Changes to a nanobody designed against an NLP1-9 GAF domain-containing protein

The target is an NLP1-9 GAF domain-containing protein from Planctomycetota.

Target sequence: MDSAKMLSTMEGICNQHGWHLGVFYLLEDDRLNCAGQETCIKNPHLRAYQEECKKYKFKKGVGVPGRVWQNQNYEWVNNVQNLDVSEYPRAAPAKTMGIKASLGVPYKQDGNFMGVMEFFNINKVECDSAMVQDIMKKCGG

Starting nanobody, numbered sequentially along the chain: QVQLQESGGGLVQAGGSLRLSCAASGSLFSDYSMGWYRQAPGKQREFVAISHDGFTYYAGSVKGRFTISRDNAKNTVYLQMNSLEPEDTAVYYCNVFQSFKDYWGQGTQVTVSA

Predicted complex (target, then binder):
Amino acid sequence: MDSAKMLSTMEGICNQHGWHLGVFYLLEDDRLNCAGQETCIKNPHLRAYQEECKKYKFKKGVGVPGRVWQNQNYEWVNNVQNLDVSEYPRAAPAKTMGIKASLGVPYKQDGNFMGVMEFFNINKVECDSAMVQDIMKKCGG
Amino acid sequence: QVQLQESGGGLVQAGGSLRLSCAASGSLFSDYSMGWYRQAPGKQREFVAISHDGFTYYAGSVKGRFTISRDNAKNTVYLQMNSLEPEDTAVYYCNVFQSFKDYWGQGTQVTVSA
Repeated sequence: MDSAKMLSTMEGICNQHGWHLGVFYLLEDDRLNCAGQETCIKNPHLRAYQEECKKYKFKKGVGVPGRVWQNQNYEWVNNVQNLDVSEYPRAAPAKTMGIKASLGVPYKQDGNFMGVMEFFNINKVECDSAMVQDIMKKCGG
Repeated sequence: QVQLQESGGGLVQAGGSLRLSCAASGSLFSDYSMGWYRQAPGKQREFVAISHDGFTYYAGSVKGRFTISRDNAKNTVYLQMNSLEPEDTAVYYCNVFQSFKDYWGQGTQVTVSA
């Protein structure tokens, strides 16, 4: 995977659409793993949430990253604090850090699924289909 | 760019205390975080604490024993380390994060003897 291109894509999306944090979960064998250097942090205290994300490895179908992987389609959550731990394993740190809106998107390079980009906002954000279409396109979809 | 200068490391007996300091200089923007990471021999660098705009957060292994504080006028971050244990032995690195980039100090050695 071209990591520089992936990071540039994530930063561009955060800048253009106002996301406060972007993280990437790389597919490695049968798990999605957060590779710590592949993040976009627009709000510096969200570094703490990025550090918590490194502790989670998602199987297919588990959490937002696992469901995005399984379905090969985006998942938008207006407010993750409305989800329980079975739906959102990171529920406790998300509550602590004030994470509300979340968007997960499959990331592809040359038609190959590489992993899942996640974007976060500390405000509730209603799903905007035009924004999602733009982000999906930039992520290789 | 950003330059970071750590100080305050050393040798201390278990149960003792140390205070680390890190001064940042150079191209600092108005909105940046400061923090501490550490690396023990044979281990990966791990998060210790972060300070940003009044927000603080600690790794679970140091919570309650370590306190991060910051003097914004001096662009300086401090780490007060109390009740030190041999497992706290590591090189401690100061971190600044701004504009999507991490900046790192050269590290200061903390050694906790039994």

All structures and binding effects described here are computed, not measured.

The first mutant changes Phe97 and Phe100, both in the nanobody's CDR3, to Tyr and is predicted to improve binding. The starting design has no reliable placement on the target. Now Tyr97 lies against target Ile41 and Arg47 and hydrogen-bonds to the Ile41 backbone, while Tyr100 hydrogen-bonds to Asn15 and rests on the Cys40–Lys42 loop. The added hydroxyls may help settle the pose. This mutant becomes the reference.

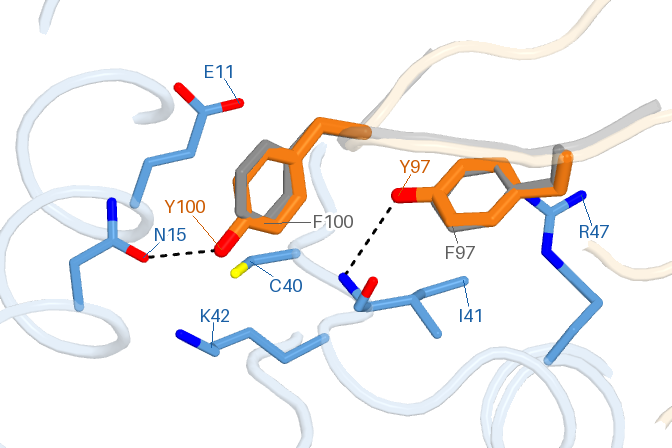
Phe97 to Tyr and Phe100 to Tyr near target Asn15, Ile41 and Arg47, with old side chains gray, new ones orange and target residues blue. Throughout, dashed lines are the polar contacts of just the one model drawn; the text follows the consensus of the predictions, so the two can differ.

Changing Ser33 to Ala in CDR1, His52 to Tyr and Thr56 to Arg in CDR2, and Tyr100 to Asn gives a predicted gain. Ala33 packs against target Pro44, which serine only grazed. Tyr52 keeps the histidine's contact with target Pro44 and His45 but loses its backbone hydrogen bond, and position 56 remains uninvolved. Asn100 trades ring packing and the Asn15 bond for hydrogen bonds to target Glu11 and the Ile41 backbone. The changes cannot be credited separately, and all pass into the reference.

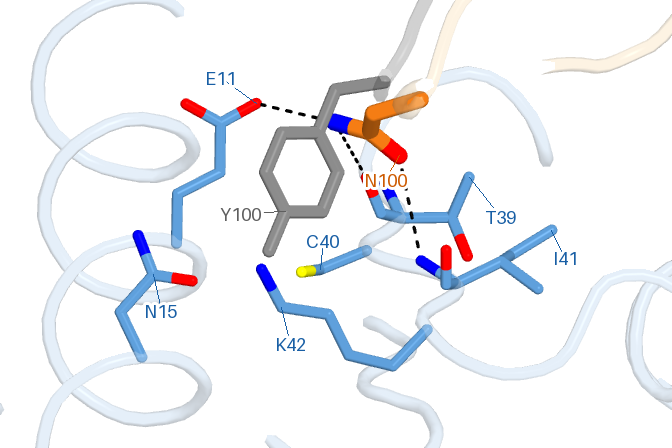
Tyr100 to Asn beside target Glu11, Asn15 and Ile41.

A mutant combining Asp31 to Tyr in CDR1 with Ile50 to Pro, Tyr52 to Gly and Phe55 to Ser in CDR2 scores far below the reference. It has no dependable pose. The replaced residues covered target Pro44, His45, Arg47 and Met97. Glycine and serine remove aromatic surface, and proline may distort the strand, so several causes are plausible.

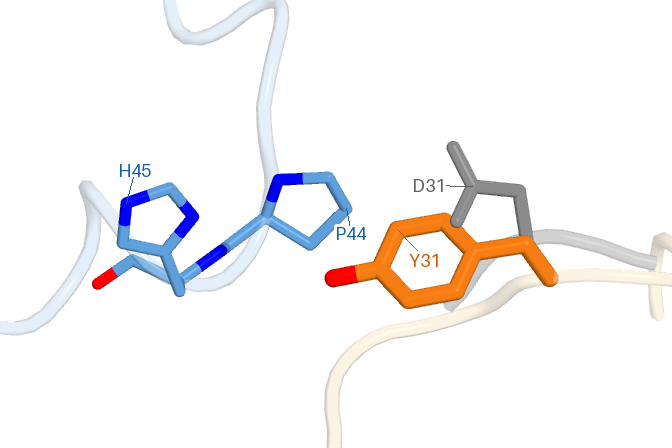
Asp31 to Tyr, laid onto the reference pose, near target Pro44 and His45.

Phe55 to Tyr with Tyr97 to Ile brings a large predicted loss, and the complex becomes uncertain. In the reference, Phe55 touches target His45 and Met97, while Tyr97 meets Ile41 and Arg47. A hydroxyl may be unwelcome at the first site, or a β-branched side chain may fit the second poorly.

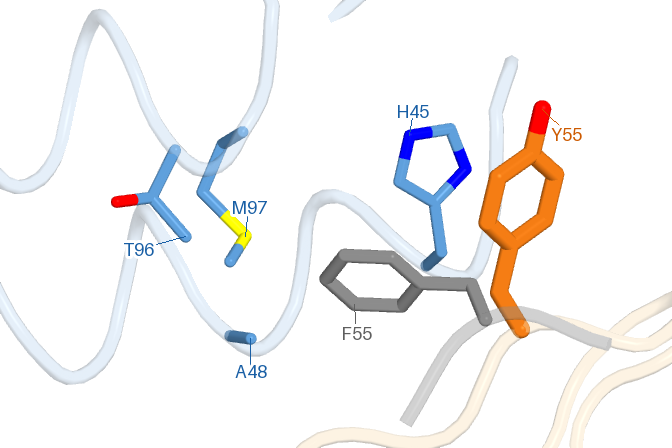
Phe55 to Tyr among target His45, Ala48, Thr96 and Met97.

Ile50 to Tyr and Tyr57 to Phe, both in CDR2, are together predicted to impair binding severely. No convincing pose remains. Ile50 lay against target Arg47, where a ring may be too bulky. Tyr57 spanned target Ala48, Glu52, Thr96 and Met97, and phenylalanine cannot reproduce its hydrogen bond to Glu52.

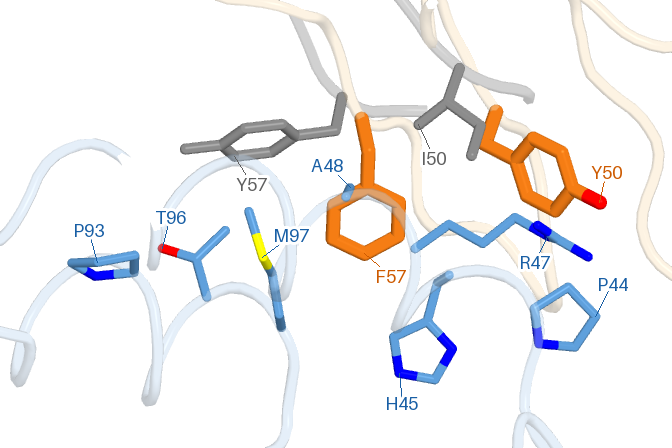
Ile50 to Tyr and Tyr57 to Phe near target Arg47, Ala48, Thr96 and Met97.

Asn100 to Trp alone scores below the reference. The indole lies along target Cys40, Ile41 and Lys42, but the hydrogen bonds to Glu11 and the Ile41 backbone disappear. Elsewhere, nanobody Asp31 leaves target Pro44, and Tyr57 leaves Thr96. Added packing apparently does not make up for the amide's polar contacts.

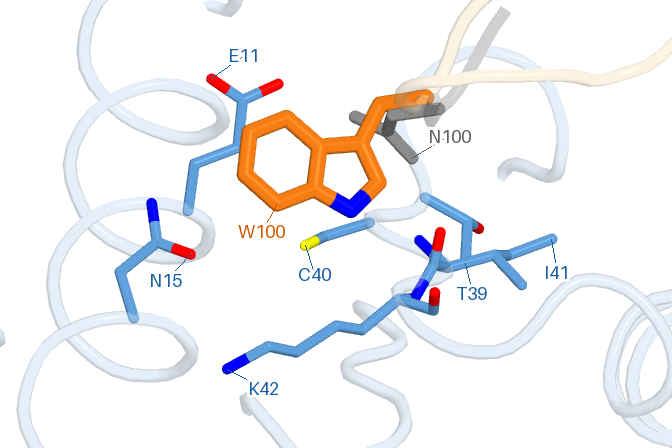
Asn100 to Trp beside target Glu11, Cys40, Ile41 and Lys42.

With Tyr52 to Asn and Asn100 to Gln, the predicted loss is large. The nanobody can no longer be placed reliably. The first change removes the ring from target Pro44 and His45. The second preserves the amide but extends it by a methylene, possibly misaligning it with Glu11 and the Ile41 backbone.

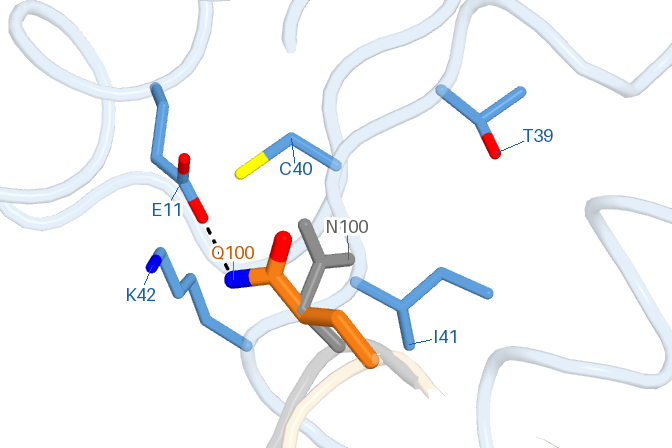
Asn100 to Gln near target Glu11 and Ile41.

The next mutant carries Asp31 to Arg, Tyr32 to Arg, Tyr52 to Phe and, in CDR3, Asp102 to Glu, and scores far below the reference. Its pose is unresolved. The arginines put positive charge where CDR1 approached target Pro44, position 52 loses its hydroxyl, and the acid that paired with target Arg47 grows longer. Any of these could be responsible.

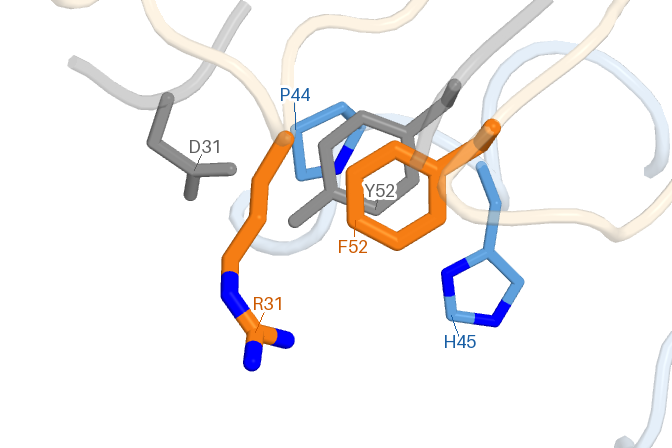
Asp31 to Arg and Tyr52 to Phe near target Pro44 and His45.

Ala33 to Ser, Ser99 to Asp, Asn100 to Trp and Lys101 to Arg are jointly predicted to impair binding greatly. Ser33 only brushes target Pro44, and Trp100 replaces the amide's hydrogen bonds with packing against Asn15, Cys40 and Lys42. Positions 99 and 101 make no lasting contact before or after. Nanobody Asp31, Phe55 and Tyr57 lose touch with target Pro44, Met97 and Thr96, respectively. The drop exceeds that for Trp100 alone, suggesting that the other changes add to it.

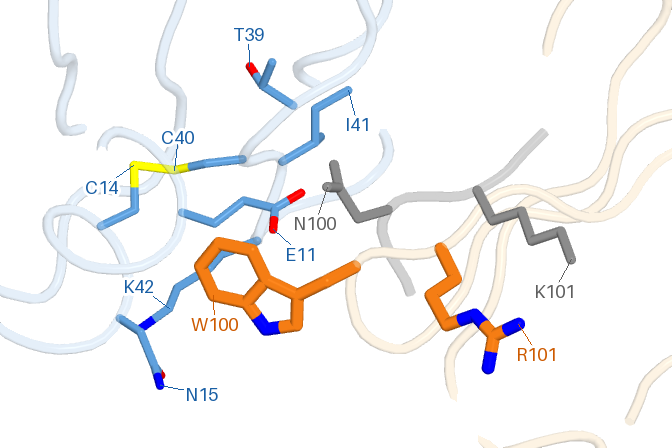
Asn100 to Trp and Lys101 to Arg near target Glu11, Asn15, Cys40 and Lys42.

Asp31 to Val produces a predicted loss. Aspartate rested against target Pro44, whereas valine finds no consistent partner. Greater hydrophobicity thus adds no packing here, and aspartate may better suit this edge of the interface.

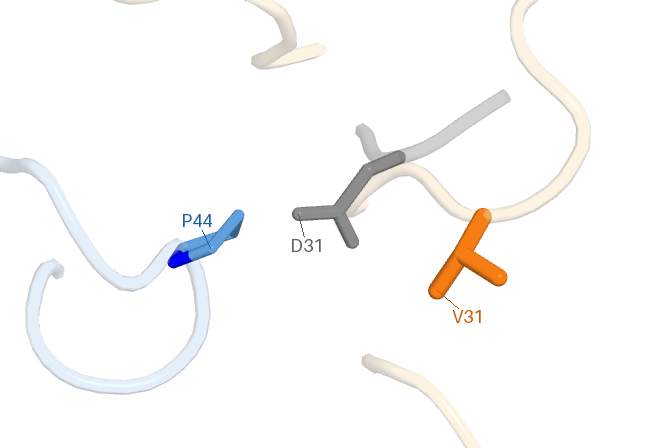
Asp31 to Val near target Pro44.

Tyr57 to Asn paired with Asp102 to Glu scores far below the reference and yields no credible pose. Asparagine is probably too short to replace both tyrosine's broad packing and its hydrogen bond to target Glu52. Glutamate retains the charge of Asp102 but may shift the salt bridge with target Arg47.

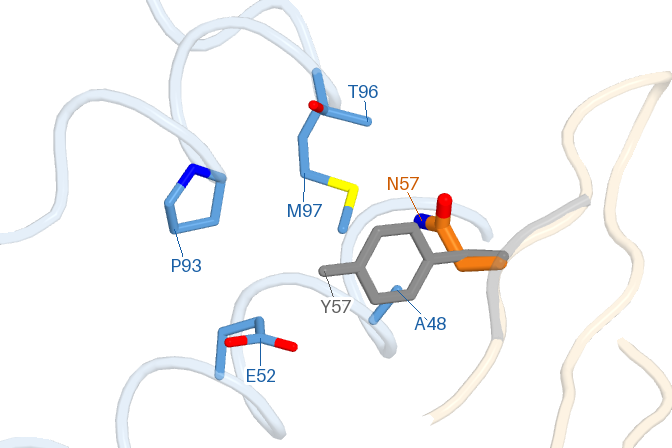
Tyr57 to Asn, laid onto the reference pose, near target Ala48, Glu52, Thr96 and Met97.

Tyr97 to Leu, on its own, gives a large predicted gain. Leucine keeps the contacts with target Ile41 and Arg47 and also meets Pro44. The gain comes even though nanobody Asp31 parts from Pro44 and framework Tyr37 loses a hydrogen bond to Arg47. A compact aliphatic side chain seems to fit this patch better than the phenol ring. The Leu97 mutant is the new reference.

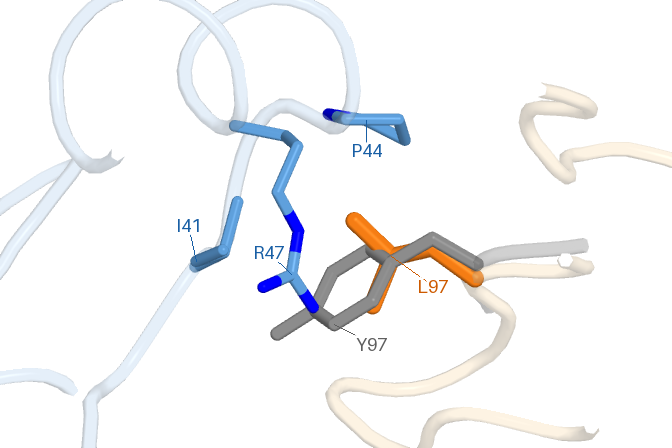
Tyr97 to Leu among target Ile41, Pro44 and Arg47.

Asp102 to Tyr is predicted to impair binding sharply. The neutral ring cannot form the salt bridge with target Arg47, and no trustworthy pose survives. Because this change stands alone, it shows that the prediction depends on position 102, probably through charge, though added bulk may contribute.

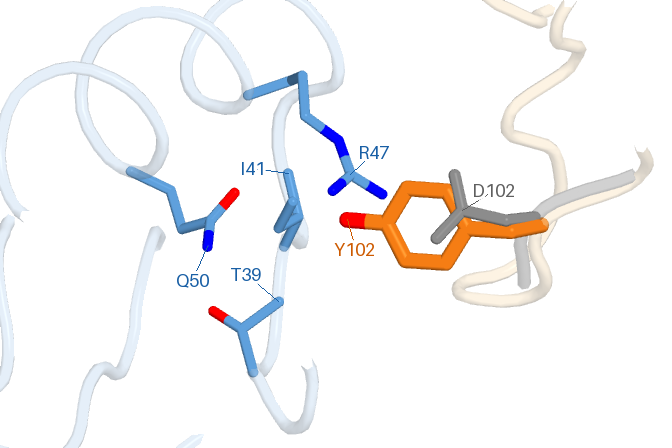
Asp102 to Tyr, laid onto the reference pose, near target Thr39, Ile41, Arg47 and Gln50.

Combining Tyr52 to Phe, Phe55 to Leu, Leu97 to Tyr and Asn100 to Ser leads to a large predicted loss. The placement is again uncertain. Besides undoing the favorable leucine, the mutant removes the hydroxyl at 52 and the ring that met target His45, Ala48 and Met97. Serine is unlikely to bridge target Glu11 and the backbone of Thr39 and Ile41 as Asn100 does.

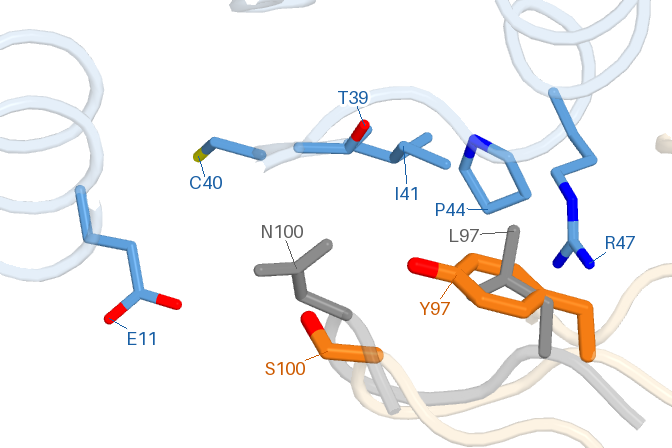
Leu97 to Tyr and Asn100 to Ser near target Glu11, Thr39, Ile41, Pro44 and Arg47.

A mutant with Phe29 to Ser in CDR1, Leu97 to Phe, Asn100 to Glu and Lys101 to Arg scores below the reference. Positions 29 and 101 still lack stable contacts, and Phe97 touches the same target residues as leucine. Glu100 gains a salt bridge to target Lys42 but gives up the amide's hydrogen bonds and sits near the like-charged Glu11, a plausible cost. Nanobody Phe55 also slips from target Ala48.

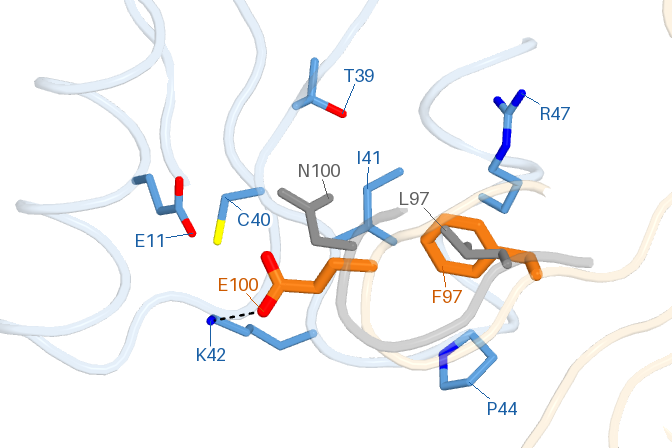
Leu97 to Phe and Asn100 to Glu near target Glu11, Ile41, Lys42, Pro44 and Arg47.

The best design is therefore the Leu97 reference, which differs from the start by Ala33, Tyr52, Arg56, Leu97 and Asn100. It scores far above the starting nanobody, and its interface is predicted with moderate confidence.

Final sequence: QVQLQESGGGLVQAGGSLRLSCAASGSLFSDYAMGWYRQAPGKQREFVAISYDGFRYYAGSVKGRFTISRDNAKNTVYLQMNSLEPEDTAVYYCNVLQSNKDYWGQGTQVTVSA

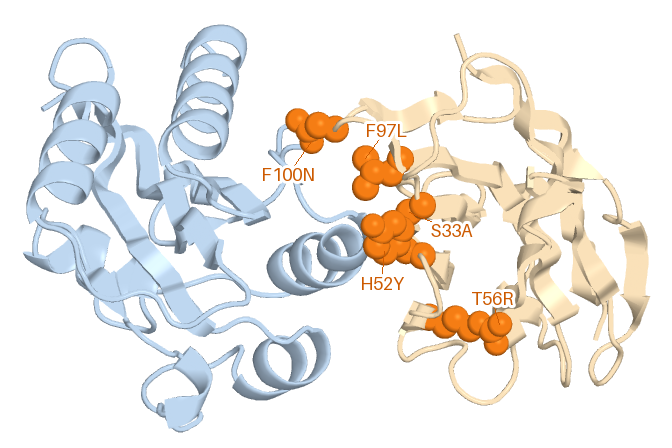
The final complex, with the target pale blue, the nanobody pale orange and side chains that differ from the start as orange spheres.

Against this target, the predictions favor a CDR3 with leucine at 97 against Ile41, Pro44 and Arg47, a small amide at 100 linking Glu11 to the loop backbone, and aspartate at 102 to pair with Arg47. In CDR2 they favor keeping Ile50 against Arg47, Tyr52 over Pro44 and His45, Phe55 beside His45, Ala48 and Met97, and Tyr57 bonded to Glu52, although these were varied only alongside other changes. Framework Tyr37 and Phe47 complete the interface at target Glu51. The predictions disfavor tyrosine in place of Leu97 or Asp102, tryptophan at 100 and valine at 31, and, less certainly, an acid near target Glu11 or the removal of CDR2 rings.